# Shaping a minibinder against an LRAT domain-containing protein

The starting design is a 93-residue minibinder that sets its strands and a long loop against the target, a eutherian LRAT domain-containing protein.

Target sequence: FLQFREEPKPGDLIEIFRIGYSHWALFVGDGHVIHLAPPGKFPPLRESSEAGAPTGLGEVKRQLLMEVVGNCSYEVNNHLDHLYKPRPIEEMISSGKEMVGKKMEYSDLSRNCEHFVTDLRYGKARTRPV

Starting binder sequence: MIYSKRFETDNATIKILRDGDDNIQIQLDVNDDEEVALSIRNGKAYQGELGADYDEAEVQEVDSLDEAYDAIADFLEEYGIDPDDVPIDEVFQ

Modelled complex:
């Protein structure tokens, strides 16, 4: 019976497994994540019947991990730690919180939800231009 | 290694992502009406509604790259897409 998942720690990246794509979130403590949520339910709600309606705008949200996960499996996956140094955890979380409510383009093909959280964890710039 | 491409046919949009040796994702949008997907991960293929839980999937074992290719081709055929019109072999290059 017993299935164990490691408890996430603040700053951990969470990979959530859904049929057709992975969804990514940053764990911020107290059972919550910050993530770029897809527009409505991606795939778009069938109720989006307007031709040409933009369904590619996601929103940055702070939600309970288990609400985002639903019945899907998930793992802690800090897969880029071998390439990049994580930012201080307080900076990751404060940057994420400042983004809550913002709208951004969402596409599984360009992996925007993963890039959003890896930017929070590692930052965008790894070297400064001279 | 990441492979990521979009293909259009007369009646479908197909998106293919491969992220490493054991993670292949296929999304279909058929006639702008039906969104289904196939996830091949860790020796299994999970087929169902795009974004649904793996527990809701039709599941089959995939024990080789040849079987992964066949699973993708069968998935496309089920939705009326000729596998020869999609360069599936590029996923395995």
């Amino acid at each position: 019976f017993l299935q164990f998942r490691e408890e996430p720690k603040p700053g951990d990246l969470i990979e959530i497994f859904r049929i057709g794509y992975s969804h990514w979130a940053l764990f911020v403590g107290d059972g919550h994540v910050i993530h770029l949520a897809p527009p409505g339910k991606f795939p778009p709600l069938r109720e989006s019947s307007e031709a040409g309606a933009p369904t590619g705008l996601g929103e940055v949200k702070r939600q309970l991990l288990m609400e985002v996960v639903g019945n899907c499996s998930y793992e802690v996956n800090n897969h880029l730690d071998h390439l990049y140094k994580p930012r201080p955890i307080e900076e990751m979380i404060s940057s994420g919180k400042e983004m809550v409510g913002k709208k951004m383009e969402y596409s599984d093909l360009s992996r925007n939800c993963e890039h959003f959280v890896t930017d929070l964890r590692y930052g965008k710039a790894r070297t400064r231009p001279v | 290694m990441i492979y990521s491409k979009r293909f259009e046919t007369d009646n479908a949009t197909i998106k293919i992502l491969r992220d490493g040796d054991d993670n292949i994702q296929i999304q279909l949008d058929v006639n702008d009406d039906e969104e289904v997907a196939l996830s091949i991960r860790n020796g299994k293929a999970y087929q169902g509604e795009l974004g649904a839980d793996y527990d809701e999937a039709e599941v089959q074992e995939v024990d080789s790259l040849d079987e992964a290719y066949d699973a993708i081709a069968d998935f496309l055929e089920e939705y009326g897409i000729d596998p020869d019109d999609v360069p599936i072999d590029e996923v395995f290059q």

The interface centres on the target's Ile19, Gly20 and Tyr21. The binder's Gln25, Gln27 and Ser39 hydrogen-bond to this stretch of backbone, Leu50 rests against it, and Gly51 and Ala52 pair their backbones with Ile19. Nearby, binder Arg41 forms a salt bridge with target Glu15. All structures and outcomes here are computed, and none is a measurement of binding. Mutations are always in the binder, and the starting design is the first running best.

## Mutant 1

Problem: What does A37S+L50K, in strand 4 and the long loop, do?

Solution: The modelled interaction gets much weaker, and the pair is dropped. Ala37 originally touches target Ile19, and Leu50 lies against target Gly20, Tyr21 and Phe42. The mutant has no reliable pose. Polar groups may suit this greasy patch poorly, but neither mutation can be singled out.

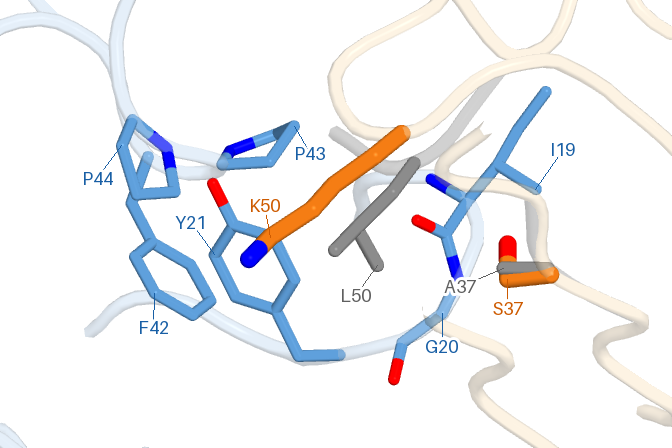
A37S+L50K laid onto the earlier pose near target Ile19, Tyr21 and Phe42, with old side chains gray, new ones orange and target residues blue. These views use one predicted model apiece and draw its polar contacts as dashes; the text goes by what most predictions agree on, which may be fewer bonds.

## Mutant 2

Problem: How does T13V+A37G, in strands 2 and 4, fare?

Solution: It is predicted to bind better and becomes the running best. Thr13 has no lasting contact, whereas Val13 packs against target Arg46. Gly37, lacking alanine's methyl, only grazes target Ile19 and Gly20. Added nonpolar contact, relieved crowding or both could be responsible.

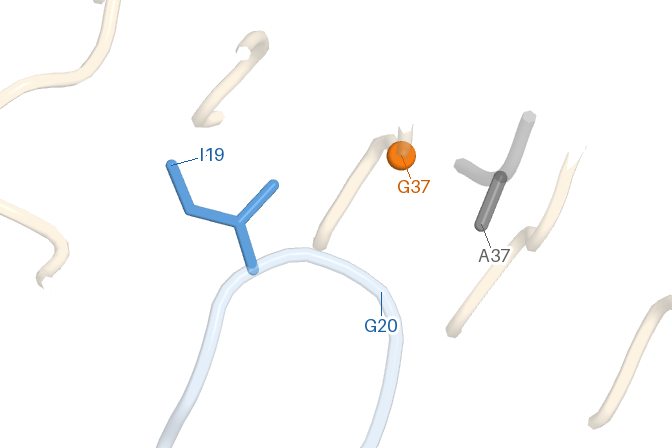
A37G beside target Ile19 and Gly20.

## Mutant 3

Problem: What follows from Q25F in strand 3?

Solution: Predicted binding is worse, so Gln25 stays. Phenylalanine still packs against target Gly20 and Tyr21 but cannot make glutamine's hydrogen bond to the Tyr21 backbone, a plausible cause. Salt bridges from binder Asp19 to target Arg128 and binder Asp32 to target Arg46 also disappear.

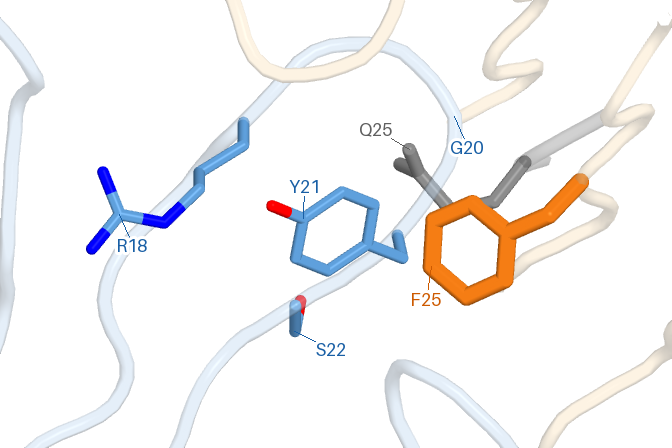
Q25F with target Gly20, Tyr21 and Ser22.

## Mutant 4

Problem: Does L38M in strand 4 change anything?

Solution: The modelled interaction is about the same, and Leu38 remains. Both side chains merely brush target Ile19 and Gly20, so little seems at stake. Binder Gln25 moves its hydrogen bond from target Tyr21 to Ser110.

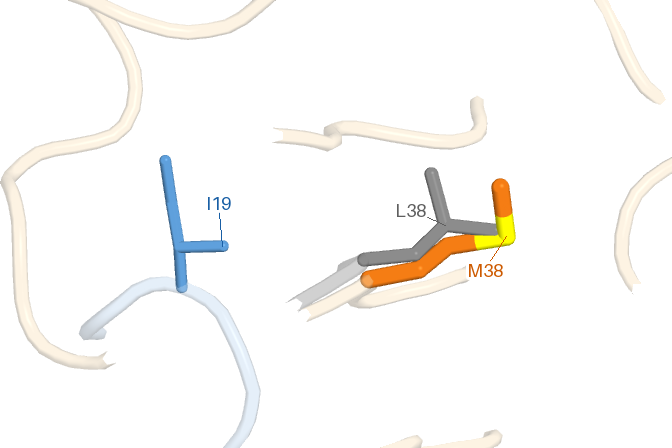
L38M near target Ile19.

## Mutant 5

Problem: What is the effect of G37D in strand 4?

Solution: The mutant is predicted to bind far worse and is discarded. Gly37 lightly touches target Ile19 and Gly20, while with aspartate no dependable pose emerges. There is probably too little room here for a charged group that needs surrounding water.

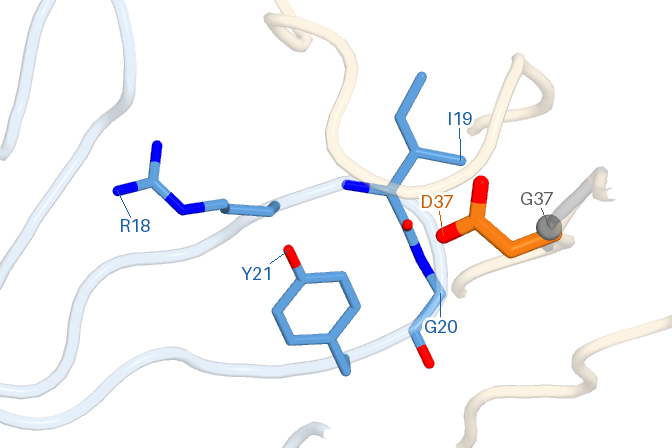
G37D laid onto the earlier pose beside target Ile19 and Gly20.

## Mutant 6

Problem: How does R41V, also in strand 4, compare?

Solution: The modelled interaction gets weaker, so Arg41 stays. Arginine forms a salt bridge with target Glu15, packs against Phe17 and hydrogen-bonds to Ser22. Valine holds none of these contacts, presumably because it lacks both the reach and the charge.

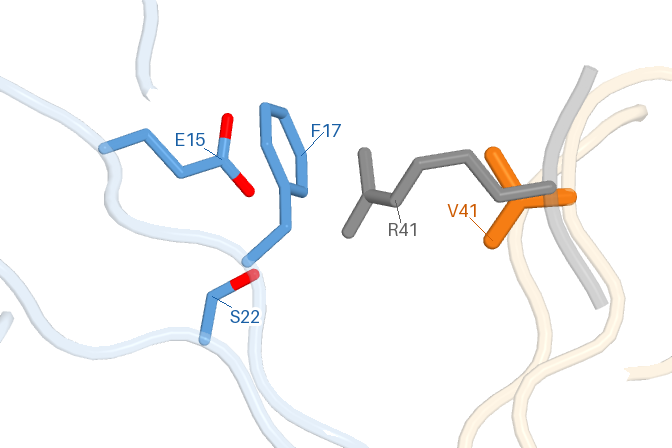
R41V with target Glu15, Phe17 and Ser22.

## Mutant 7

Problem: What happens with Q25F+Q27R in strand 3?

Solution: Predicted binding is much worse, and neither mutation is kept. Phe25 again gives up the bond to target Tyr21. Arg27 trades glutamine's bond to the target's Gly20 backbone for one to Pro43 and a salt bridge with Asp108. Binder Val13 and Asp32 stop packing against target Arg46. Since Q25F alone costs less, Arg27 appears to add harm in this pairing.

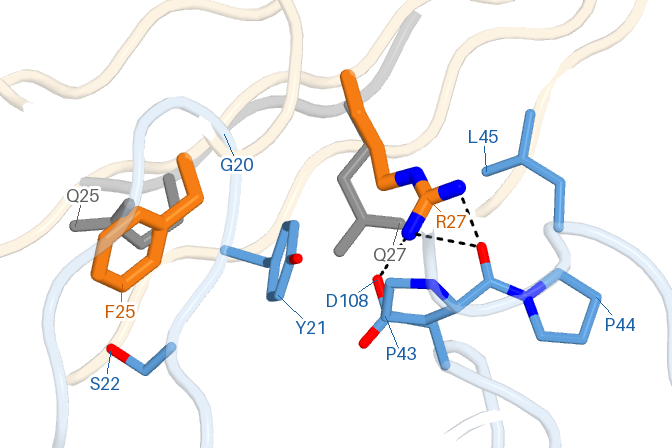
Q25F+Q27R with target Gly20, Tyr21, Pro43, Leu45 and Asp108.

## Mutant 8

Problem: What does D55S in the long loop do?

Solution: Predicted binding is essentially unchanged, and Asp55 remains. Neither residue holds a steady target contact in this design, which may be why the charge makes no difference.

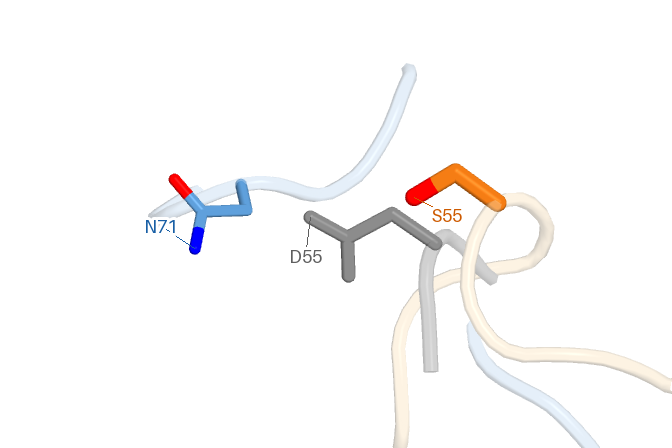
D55S near target Asn71.

## Mutant 9

Problem: How does D29S in strand 3 fare?

Solution: The modelled interaction holds level, and the running best stands. Aspartate and serine both pack against target Leu45, a contact that apparently needs no negative charge.

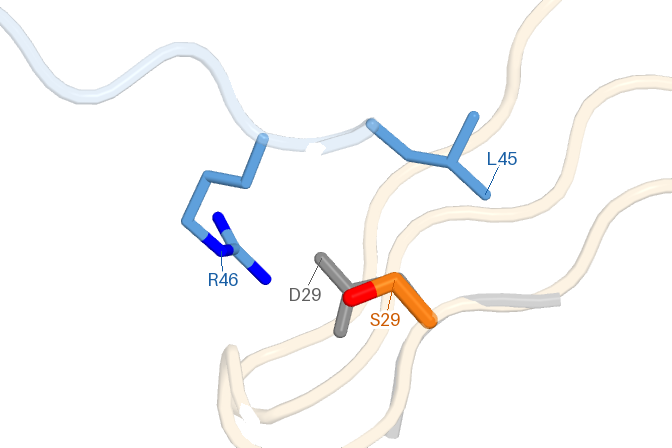
D29S beside target Leu45 and Arg46.

## Mutant 10

Problem: What comes of the loop mutation A57L?

Solution: The modelled interaction gets much weaker, so Ala57 stays. Alanine packs against target Ile19, but the larger leucine hardly reaches it because the pose shifts. Binder Gln25 loses its bond to target Tyr21, and binder Arg41 its salt bridge with Glu15. The extra bulk probably pushes the partners out of register.

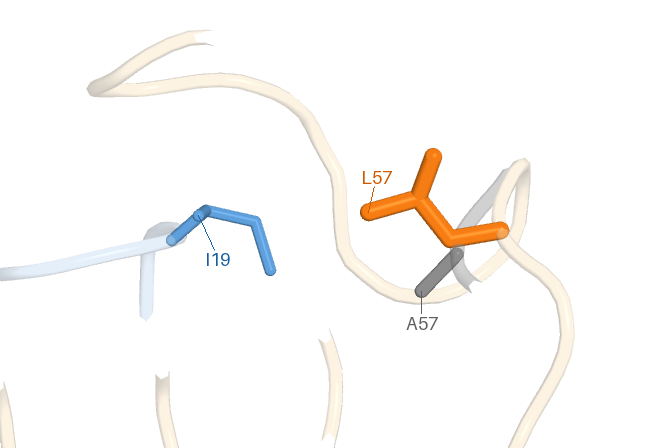
A57L beside target Ile19.

## Mutant 11

Problem: What does A52M in the same loop do?

Solution: The mutant is predicted to bind about as well and is not adopted. Alanine and methionine make the same backbone-to-backbone hydrogen bond with target Ile19, so the side chain seems secondary.

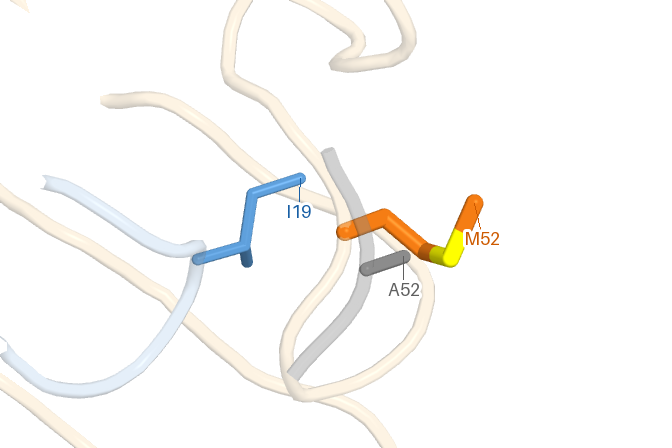
A52M beside target Ile19.

## Mutant 12

Problem: How does G37S in strand 4 compare?

Solution: Predicted binding is far worse, and Gly37 stays. Where glycine only skims the target, serine packs against Ile19 and hydrogen-bonds to the backbone of Ile19 and Gly20. These added contacts do not explain the loss. Together with G37D, the result suggests a tight spot where even a small polar side chain is costly.

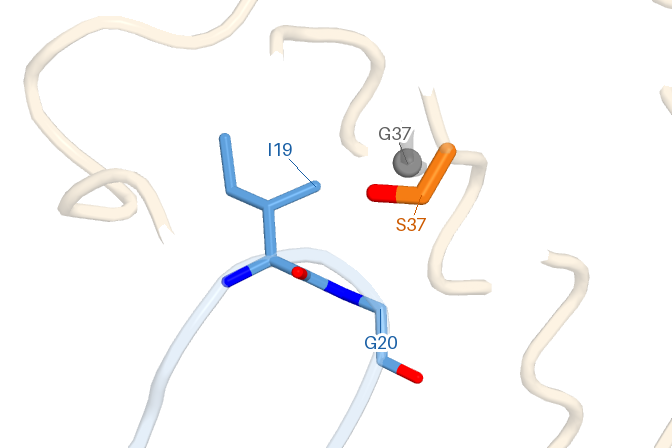
G37S with target Ile19 and Gly20.

## Mutant 13

Problem: What is the effect of G48D in strand 5?

Solution: The mutant is predicted to bind worse and is set aside. Gly48 scarcely meets target Ile19, whereas aspartate presses against it, as binder Tyr46 now does too. Binder Gln25 loses its bond to target Tyr21, and binder Gln27 leaves Leu109. A charge against this hydrophobic side chain may unsettle the fit.

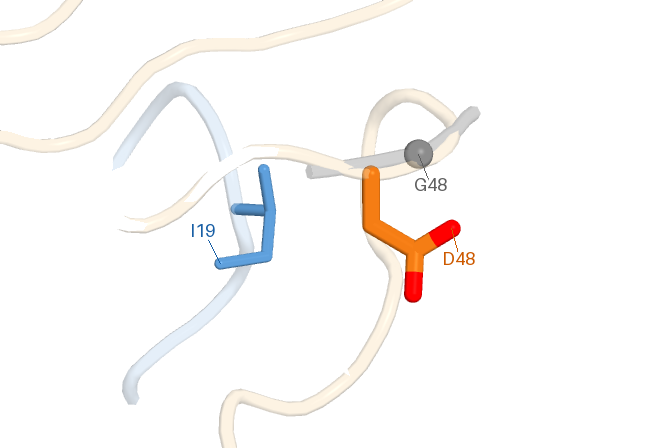
G48D beside target Ile19.

## Mutant 14

Problem: What happens with Q25R in strand 3?

Solution: The modelled interaction weakens greatly, so Gln25 stays. Arginine keeps the packing on target Gly20 and Tyr21 but hydrogen-bonds to Ser22 in place of the Tyr21 backbone. Binder Arg41 switches from target Glu15 to Glu75, and binder Gln27 leaves Leu109. Hydrogen bonding alone seems insufficient here, as arginine may be too long or too charged.

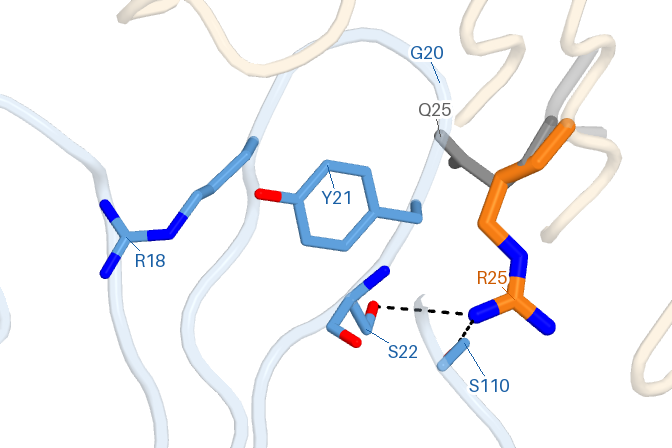
Q25R with target Gly20, Tyr21 and Ser22.

## Mutant 15

Problem: How does K15Y+L50M, in strand 2 and the long loop, fare?

Solution: It is predicted to bind worse, and both mutations are dropped. Lys15 forms a salt bridge with target Asp108, which uncharged tyrosine only brushes. Leu50 packs against target Gly20, Tyr21, Leu45 and Leu109, while methionine meets Tyr21 and Phe42. Either the lost charge pair or the altered packing could be the cause.

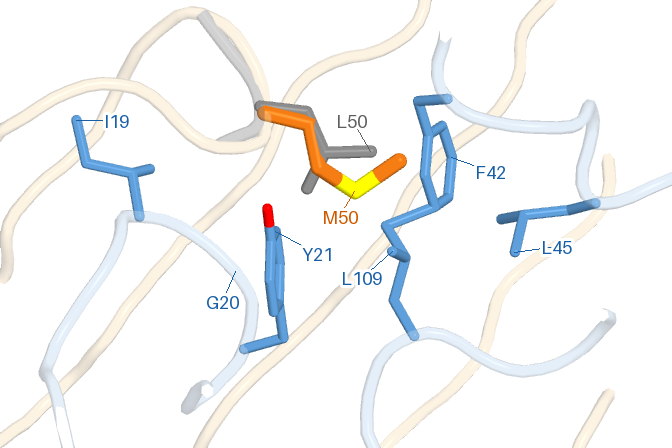
L50M among target Gly20, Tyr21, Phe42, Leu45 and Leu109.

## Mutant 16

Problem: What does Q27I+D32G, in strand 3 and the following loop, do?

Solution: Predicted binding stays about the same, and the pair is not kept. Ile27 still packs against target Leu45 but loses glutamine's contacts with Gly20 and Leu109. Gly32 gives up aspartate's salt bridge with target Arg46. New bonds may compensate, from binder Ile2 to the backbone of target Pro129 and from binder Gln25 to Ser22.

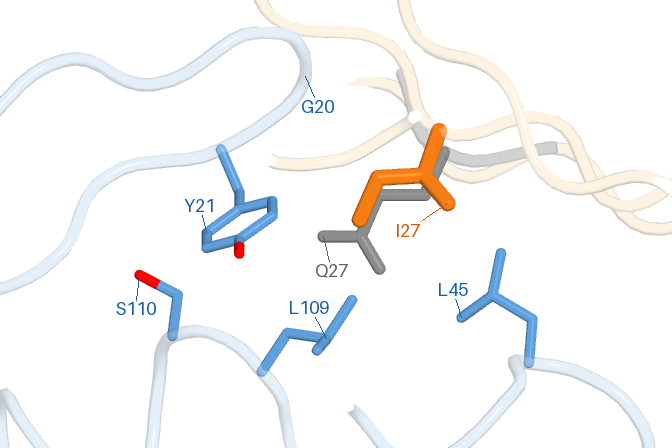
Q27I with target Gly20, Leu45 and Leu109.

## Mutant 17

Problem: What follows from Y54E in the long loop?

Solution: The modelled interaction gets stronger, making this the running best. Tyrosine packs against target Phe17, Arg18 and Ile19, whereas glutamate hydrogen-bonds to the backbone and side chain of Ser73. A carboxylate accepts hydrogen bonds well and may anchor the loop better than the ring does. Elsewhere, binder Gln25 switches from target Tyr21 to Ser22, Gln27 loses its bond to target Gly20, and binder Met1 and Arg6 gain contacts with Pro129 and Leu45, respectively.

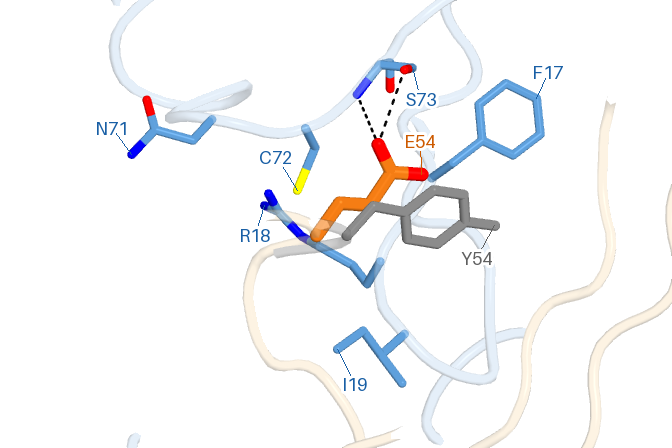
Y54E with target Phe17, Arg18, Ile19 and Ser73.

## Mutant 18

Problem: How does Q25F fare with Glu54 in place?

Solution: Predicted binding is again worse, and Gln25 stays. The ring preserves packing on target Gly20 and Tyr21 but forfeits the bond to Ser22. Binder Lys15 loses its salt bridge with target Asp108, and binder Met1 and Ile2 lose packing on Pro129 and Arg128. Packing alone seems not to satisfy position 25.

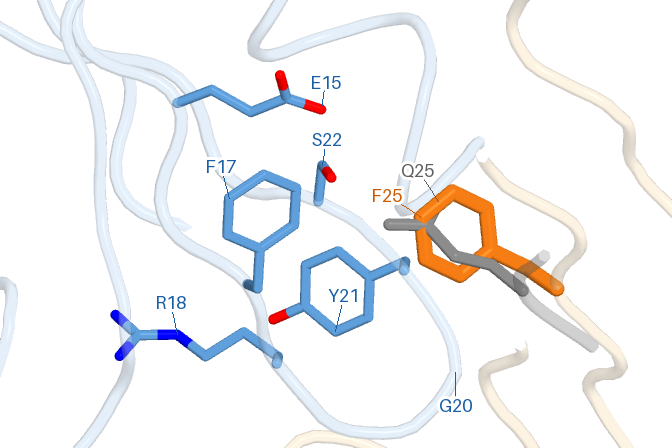
Q25F with target Gly20, Tyr21 and Ser22.

## Mutant 19

Problem: What comes of Q25L+D55N, in strand 3 and the long loop?

Solution: The modelled interaction gets weaker, and the pair is dropped. Leu25 packs like glutamine but cannot bond to target Ser22. Asp55 now hydrogen-bonds to target Asn71, whereas Asn55 only rests against it. Binder Glu54 also loses its bond to the Ser73 backbone. Either mutation could contribute.

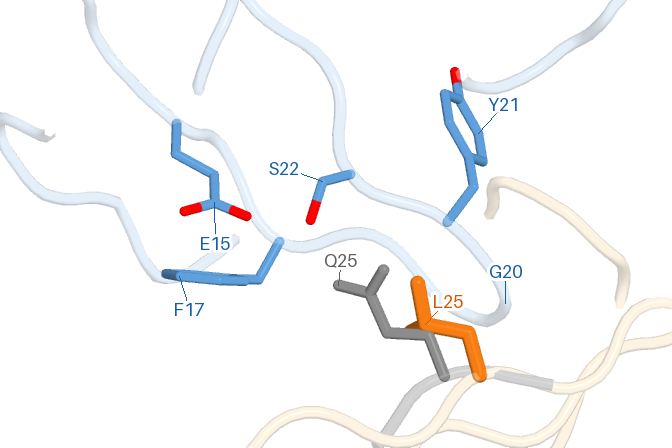
Q25L with target Gly20, Tyr21 and Ser22.

## The overall best design

Mutant 17, carrying T13V+A37G+Y54E, is the overall best. It is predicted to bind far better than the starting design, and its interface is modelled with confidence.

Final binder sequence: MIYSKRFETDNAVIKILRDGDDNIQIQLDVNDDEEVGLSIRNGKAYQGELGADEDEAEVQEVDSLDEAYDAIADFLEEYGIDPDDVPIDEVFQ

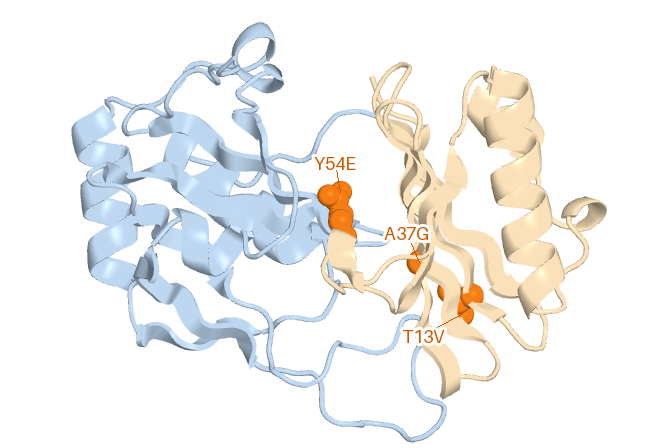
The final complex, with the target pale blue, the binder pale orange and side chains that differ from the start as orange spheres.

## What this target wants

The predictions favor a close fit around the target's Ile19, Gly20 and Tyr21. The binder's Ser39, Gly51 and Ala52 bond to the backbone there, and Leu50 supplies nonpolar packing. Positions near Ile19 do best small, with glycine at 37 and 48 and alanine at 57. Position 25 favors glutamine, a neutral side chain that both packs and hydrogen-bonds.

Around this core, the predictions favor long, positive Arg41 by target Phe17 and Glu15, and Glu54 accepting hydrogen bonds from target Ser73. Nonpolar Val13 against target Leu45 and Arg46, and Lys15 opposite target Asp108, are also worth keeping, though neither is tested alone. Binder positions 29, 38 and 52 tolerate the substitutions tried.

The changes to avoid, by these predictions, are polar or bulky additions at 37, 48 and 57, a hydrophobic residue or arginine at 25, and a short, uncharged residue at 41.